# A helical minibinder against the sporulation protein YabP

The starting design is an 89-residue minibinder that lays its first two helices across the strands of sporulation protein YabP from Alicyclobacillus. All structures and outcomes here come from computation, not experiment.

Target sequence: MGVLGLSAQDAHHVRLIGRTALEITGVERVSSFDVNAFELVTTLGNLYIEGESLHMKQFDVESGLVRIEGNISALQYADDSKRKGFARRLLR

Starting design: MDRERLRELARELFEVVAEYEEQGVDLMFLMKAVVAVQVALRGGEEEPREAIRELLEVDEKVKKMKIPKDSELYKRMMRLIEEIRELLQ

Predicted complex (target, then binder):
């Protein structure tokens, strides 16, 4: 089932519904989260999510599924230089 | 420790905490501790033990909250935390 190269691309999907519900697959690690931000490591890079009243509604570490509800204002993937700066602001 | 049992207990506790949050009860601090246990299970032997100790420290805060303690959901939450504590010995 599924070629590994295609699996890596097919494993990470983001579905944003009404800016109030967010379903993410291909999540390898949840680095941090609170009501304003989530920091996720995905198979296609680090993903930073910003918003208000954010809550984790589902987390399946084995399948790599995360569902978030709240008011979503931003999603951002980071490269090496942007990742370091962005992560510092979230962790402070 | 019995890592498969811990994994199942942590998943069940996640569901209970998420249900409380759906009801508007602010348990983000507990959700963070539960997720930390699930993440720690990908590490070595000490990571899950440390994550459980953190979870048990926040348990006292949960007991001080004004949550109906005779509800079936509260009883289930407390039982899950106790079963997780028992895995430490």
């Amino acid at each position: 089932m599924g070629v590994l190269g295609l699996s890596a691309q097919d494993a990470h999907h983001v579905r944003l519904i009404g800016r109030t519900a967010l379903e993410i697959t291909g999540v390898e690690r949840v680095s941090s989260f609170d009501v304003n931000a989530f920091e996720l490591v995905t198979t296609l890079g680090n993903l930073y999510i910003e918003g208000e009243s954010l809550h984790m509604k589902q987390f399946d570490v084995e399948s790599g599924l995360v569902r978030i509800e709240g008011n979503i204002s931003a999603l951002q993937y980071a490269d090496d230089s942007k990742r370091k700066g962005f992560a510092r602001r979230l962790l402070r | 420790m019995d890592r498969e049992r811990l994994r199942e207990l942590a998943r069940e506790l996640f569901e209970v905490v998420a249900e409380y949050e759906e009801q508007g009860v602010d348990l983000m601090f507990l959700m963070k501790a539960v997720v930390a246990v699930q993440v720690a299970l990908r590490g070595g032997e000490e990571e899950p033990r440390e994550a459980i100790r953190e979870l048990l420290e926040v348990d006292e805060k949960v007991k001080k909250m004004k949550i109906p303690k005779d509800s079936e959901l509260y009883k289930r939450m407390m039982r899950l935390i106790e079963e997780i504590r028992e895995l430490l010995q």

On binder helix 1, Phe14 lies along target Met56 to Phe59, while Arg7 and Glu22 form salt bridges with target Glu62 and Lys57, respectively. On helix 2, Met28, Met31 and Lys32 gather around target Phe33, and Val35, Gln38 and Val39 meet target Phe59.

Every swap is in the binder. Each design is made from, and compared with, the best so far, called the reference.

## p.Gln38Phe

Note on p.Gln38Phe: predicted binding goes down. On helix 2, the ring keeps glutamine's contact with target Phe59 and also reaches target Val61. The contacts do not explain the decline, and the swap is dropped.

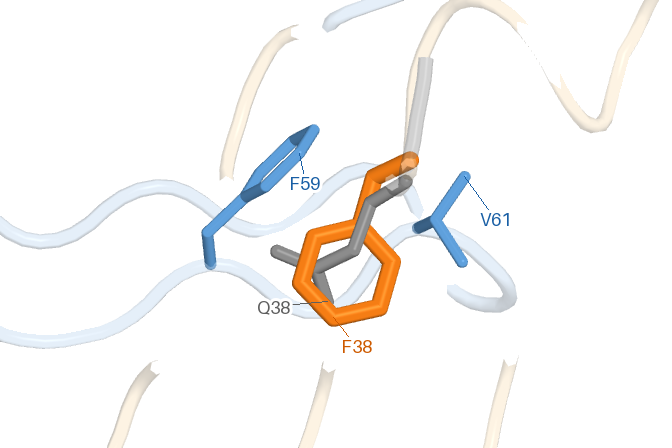
The p.Gln38Phe swap, with the old side chain gray, the new one orange, and target Phe59 and Val61 blue. Throughout, dashed lines are the polar contacts of just the one model drawn; the text counts only contacts that most of the models share.

## p.Val35Trp + p.Gln38Leu

p.Val35Trp + p.Gln38Leu: a far worse binder in prediction. Binder Val35 normally nestles among target Val30, Phe33, Met56 and Phe59, but this variant cannot be placed reliably. Tryptophan may be too large for that hydrophobic site, though leucine could share the blame. Neither is kept.

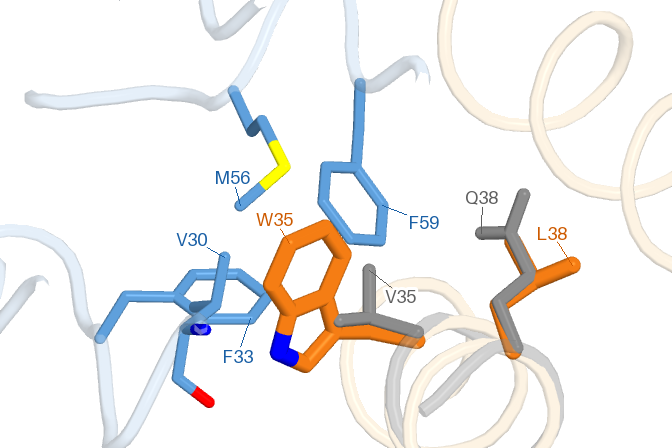
The p.Val35Trp + p.Gln38Leu variant laid onto the reference pose, with target Val30, Phe33, Met56 and Phe59.

## p.Arg7Ile + p.Lys32Arg

The p.Arg7Ile + p.Lys32Arg variant is expected to bind about as well as the reference. Isoleucine gives up the salt bridge to target Glu62, while the new arginine still rests against target Phe33 and adds a hydrogen bond to its backbone. Loss and gain may cancel, or both may be small. The reference stands.

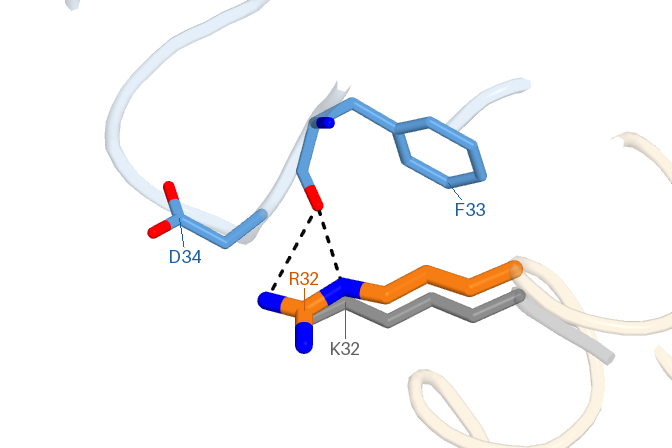
The p.Lys32Arg swap beside target Phe33 and Asp34.

## p.Arg7Glu + p.Glu22Trp

Modelling p.Arg7Glu + p.Glu22Trp suggests poorer binding to the target. Binder Glu7 now faces the like charge of target Glu62, and tryptophan only grazes target Lys57. Losing both salt bridges is a plausible cause, though their shares are unknown. Both swaps are discarded.

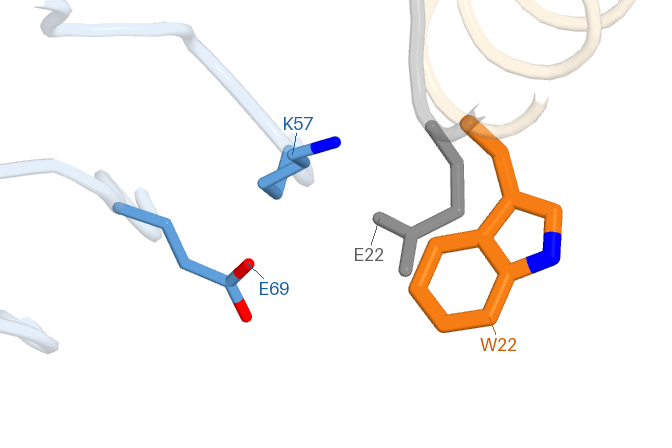
The p.Glu22Trp swap with target Lys57 and Glu69.

## p.Lys32Gly

With p.Lys32Gly, predicted binding falls sharply, and no dependable pose emerges. Glycine removes the side chain lying against target Phe33 and may also loosen helix 2. Lysine stays.

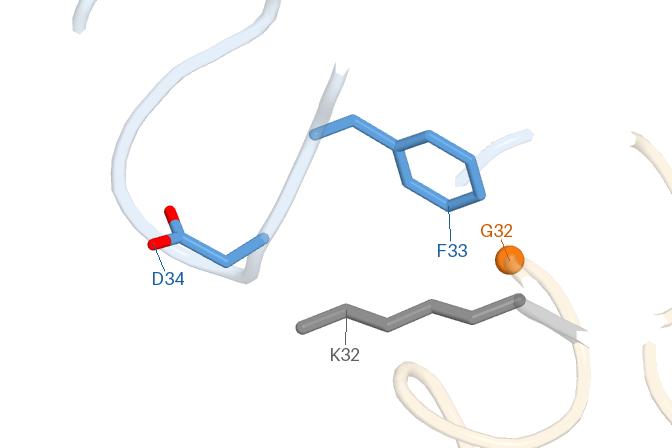
The p.Lys32Gly swap near target Phe33 and Asp34.

## p.Glu22Asp

p.Glu22Asp: a better binder, as computed. Glutamate pairs with target Lys57 but also lies near the negative charge of target Glu69. Aspartate, one methylene shorter, keeps the salt bridge without that close approach, which probably eases repulsion. This design becomes the reference.

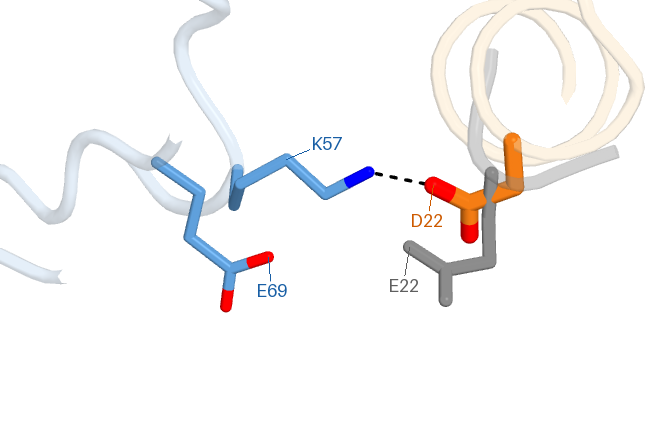
The p.Glu22Asp swap with target Lys57 and Glu69.

## p.Gln38Ile

The p.Gln38Ile swap is predicted to leave the binder about as able to bind. Isoleucine touches target Val61 as well as Phe59, glutamine's partner, yet the added hydrophobic contact brings no evident benefit. Glutamine is retained.

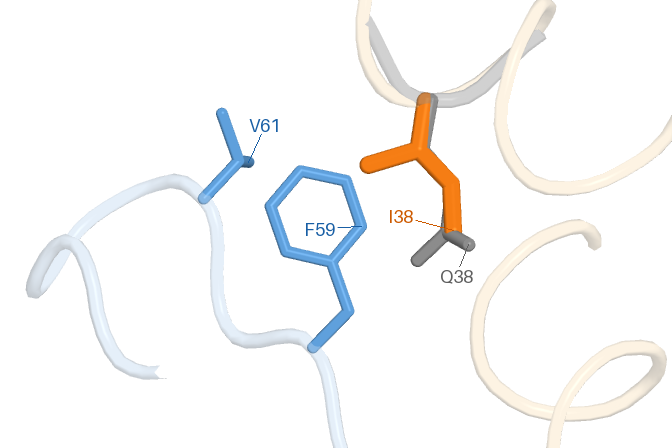
The p.Gln38Ile swap beside target Phe59 and Val61.

## p.Phe14Met + p.Val35Thr

Modelling p.Phe14Met + p.Val35Thr suggests much poorer binding. Of the target stretch from Met56 to Phe59, methionine reaches only Phe59, and the polar threonine loses valine's contact with target Met56. The binder shifts, and its Glu21 replaces Asp22 as partner to target Lys57. Either swap could be weakening the hydrophobic centre, and neither is kept.

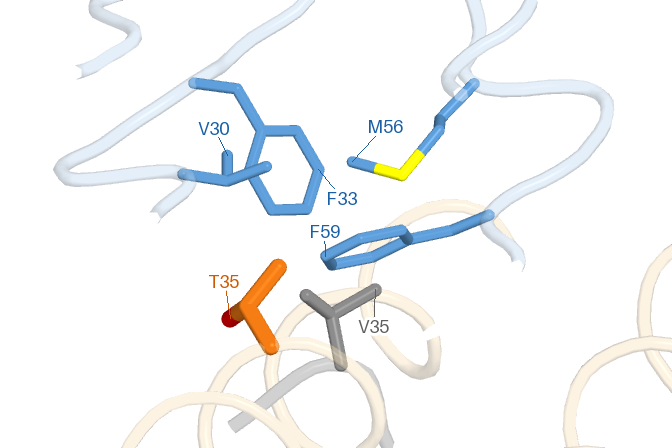
The p.Val35Thr swap among target Val30, Phe33, Met56 and Phe59.

## p.Phe14Arg

Note on p.Phe14Arg: predicted binding drops steeply, and the binder's placement becomes uncertain. A flexible, charged side chain presumably cannot replace the flat ring covering target Met56 to Phe59, especially beside the positive target Lys57. Phenylalanine stays.

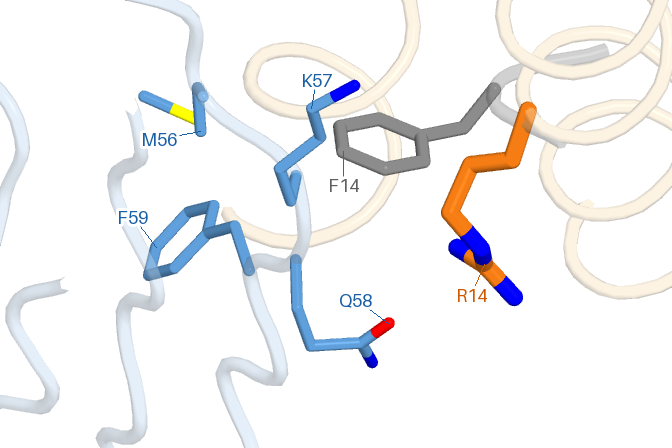
The p.Phe14Arg swap with target Met56, Lys57, Gln58 and Phe59.

## p.Phe14Tyr + p.Met28Gly

p.Phe14Tyr + p.Met28Gly: a far worse predicted binder, without a trustworthy pose. Tyrosine adds a hydroxyl to the helix 1 ring, while glycine removes a side chain touching target Phe33, Asp34, Val35 and His55. The effects cannot be separated, and both swaps are dropped.

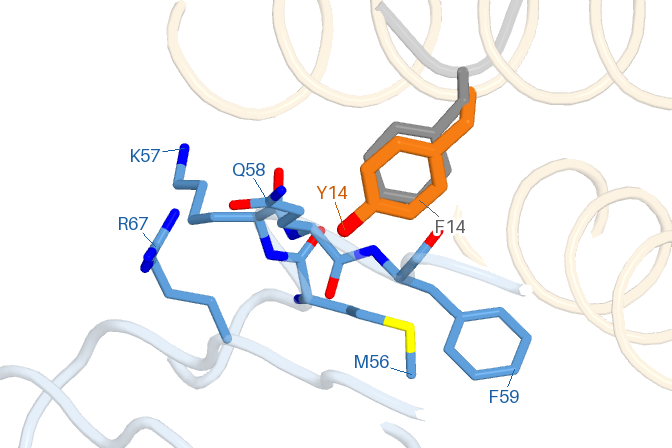
The p.Phe14Tyr swap with target Met56 to Phe59 and Arg67.

## p.Asp22Thr

The p.Asp22Thr variant is expected to be less able to bind. A hydrogen bond to target Lys57 replaces the salt bridge, suggesting that this position benefits from negative charge beyond mere polarity. Aspartate remains.

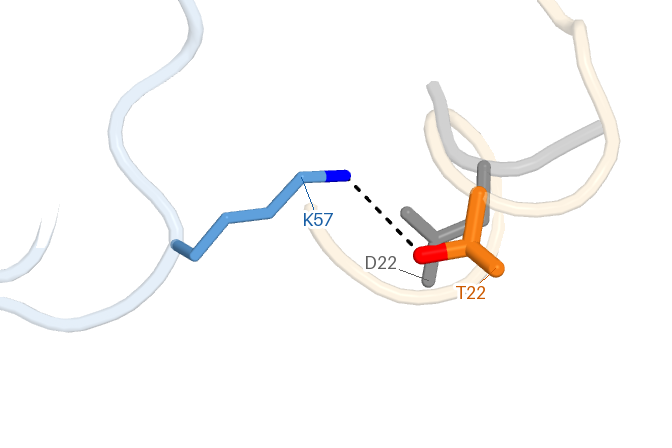
The p.Asp22Thr swap beside target Lys57.

## p.Ala18Val + p.Gln23Arg

Computation on p.Ala18Val + p.Gln23Arg points to better binding. On helix 1, alanine only brushes target Lys57, whereas the larger valine settles against it. Neither glutamine nor arginine at binder position 23 makes lasting contact with the target. Both swaps enter the reference.

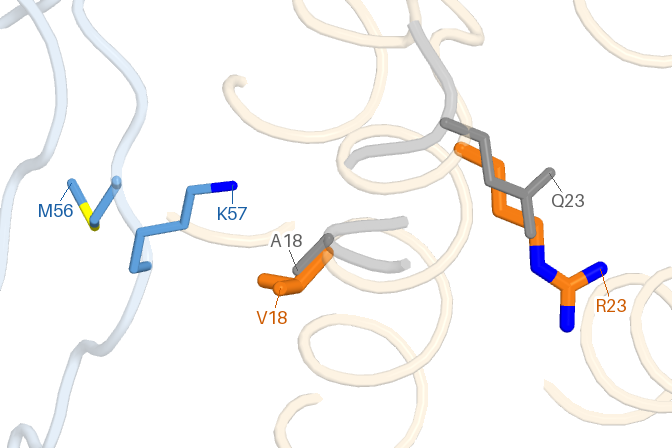
The p.Ala18Val + p.Gln23Arg swaps with target Met56 and Lys57.

## p.Val18Ala

With p.Val18Ala, predicted binding goes down. The packing against target Lys57 disappears while binder Arg23 remains, which isolates a contribution from valine. Its branched side chain probably suits the hydrocarbon stem of the lysine, and it stays.

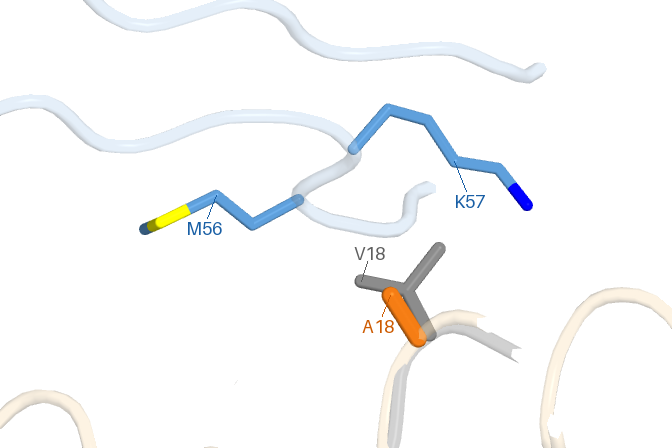
The p.Val18Ala swap near target Met56 and Lys57.

## p.Val35Leu

p.Val35Leu: a much worse binder, as modelled. Leucine still meets target Val30, Phe33 and Phe59 but misses Met56. Binder Met28 also parts from target Val35, and binder Val39 from target Phe59. The longer side chain may prop helix 2 away from the surface, so hydrophobicity alone seems insufficient. Valine is retained.

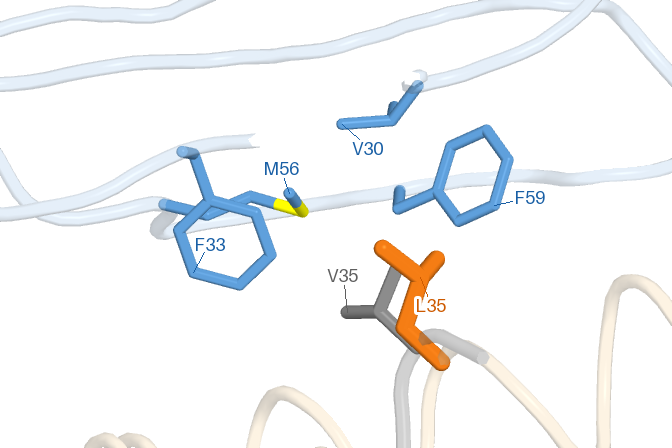
The p.Val35Leu swap among target Val30, Phe33, Met56 and Phe59.

## p.Lys32Met

The p.Lys32Met variant is predicted to be far less able to bind. In the current reference, lysine touches target Phe33 and Asp34, whereas methionine keeps only Phe33. A positive tip near the acidic residue may matter, consistent with the apparent tolerance of arginine earlier. The swap is dropped.

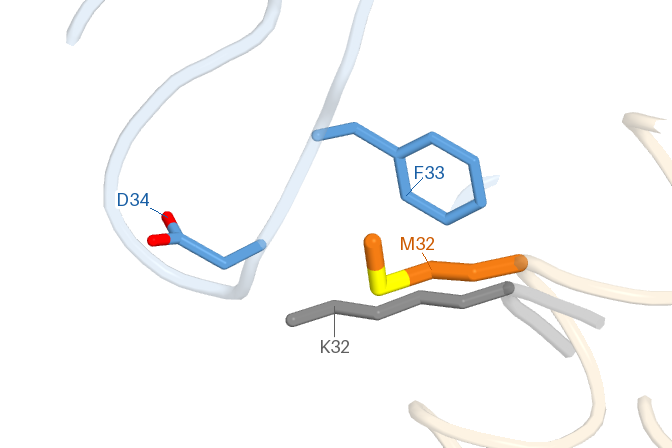
The p.Lys32Met swap beside target Phe33 and Asp34.

## p.Val39His

Modelling p.Val39His suggests better binding to the target. Where valine touches only target Phe59, histidine also reaches target Arg29 and Val30 and hydrogen-bonds to the Val30 backbone. Binder Gln38 gains hydrogen bonds to the backbone of target Phe59 and Val61, although binder Glu21 leaves target His55. A ring that both packs and hydrogen-bonds seems well suited to accessible strand backbone. This design becomes the reference.

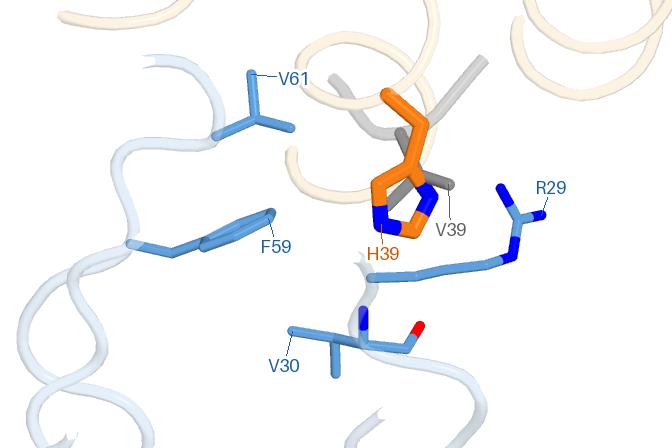
The p.Val39His swap with target Arg29, Val30, Phe59 and Val61.

## p.Phe14Leu + p.Lys32Val

Note on p.Phe14Leu + p.Lys32Val: expected binding plunges, and no reliable pose is found. The aromatic ring over target Met56 to Phe59 and the long, charged side chain beside target Phe33 vanish together, so either loss could be responsible. The reference stands.

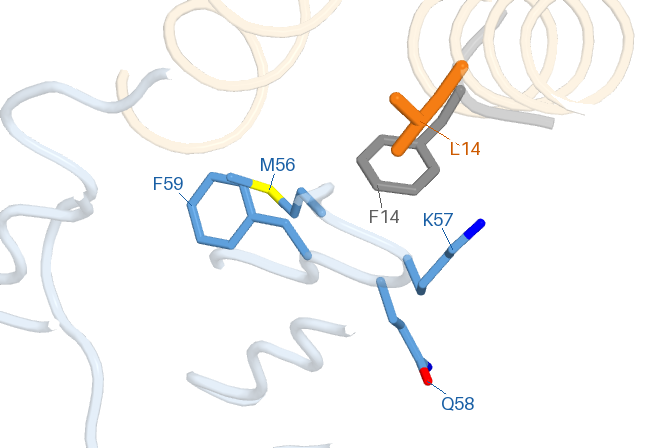
The p.Phe14Leu swap, with the variant laid onto the reference pose beside target Met56 to Phe59.

## p.Leu41Lys

p.Leu41Lys: a worse binder in prediction. This helix 2 leucine only skims target Val61 and Glu62, and lysine holds neither, despite the glutamate's opposite charge. Binder Arg42 also loses target Val61, so the cost may be indirect. Leucine stays.

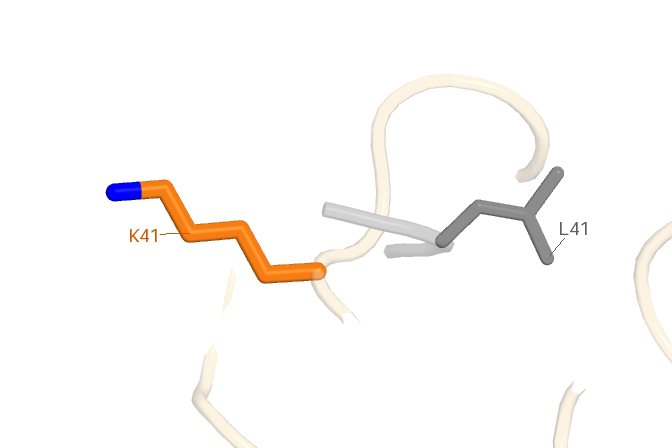
The p.Leu41Lys swap, with the old binder laid onto the new pose.

## p.Met31Phe

The p.Met31Phe swap is expected to leave the binder far less able to bind. Both side chains touch target Phe33, but binder Val35 now loses target Met56, and binder Gln38 its hydrogen bond to target Val61. The rigid ring may disturb the seating of helix 2, and it is not kept.

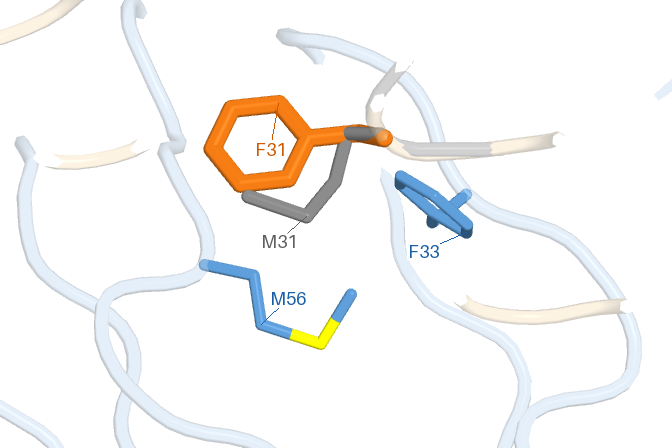
The p.Met31Phe swap with target Phe33 and Met56.

## What YabP wants from a binder

The best design carries p.Ala18Val + p.Glu22Asp + p.Gln23Arg + p.Val39His and is predicted to bind far better than the start. Its confidently modelled interface also includes a salt bridge from binder Glu50, on helix 3, to target Arg29.

Final design: MDRERLRELARELFEVVVEYEDRGVDLMFLMKAVVAVQHALRGGEEEPREAIRELLEVDEKVKKMKIPKDSELYKRMMRLIEEIRELLQ

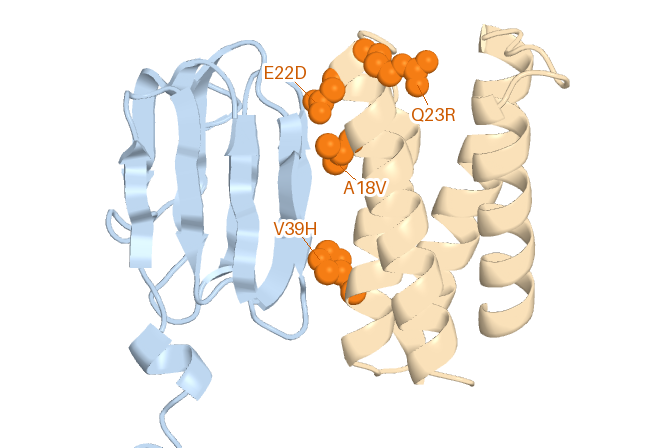
The final complex, with the target pale blue, the binder pale orange and side chains that differ from the start as orange spheres.

The predictions favor a closely fitted hydrophobic centre: the ring of binder Phe14 along target Met56 to Phe59, compact Val35 among target Val30, Phe33, Met56 and Phe59, and flexible Met31 against target Phe33. Beside these, binder position 32 appears to need a long, positive side chain.

Around that centre, they favor meeting target Lys57 with both a small branched side chain, binder Val18, and a short acid, binder Asp22. They also favor histidine at binder position 39, which together with Gln38 hydrogen-bonds to the target backbone. They disfavor extra bulk at binder positions 31 and 35, phenylalanine at 38, positive charge at 14 or 41, and loss of charge at 22 or 32.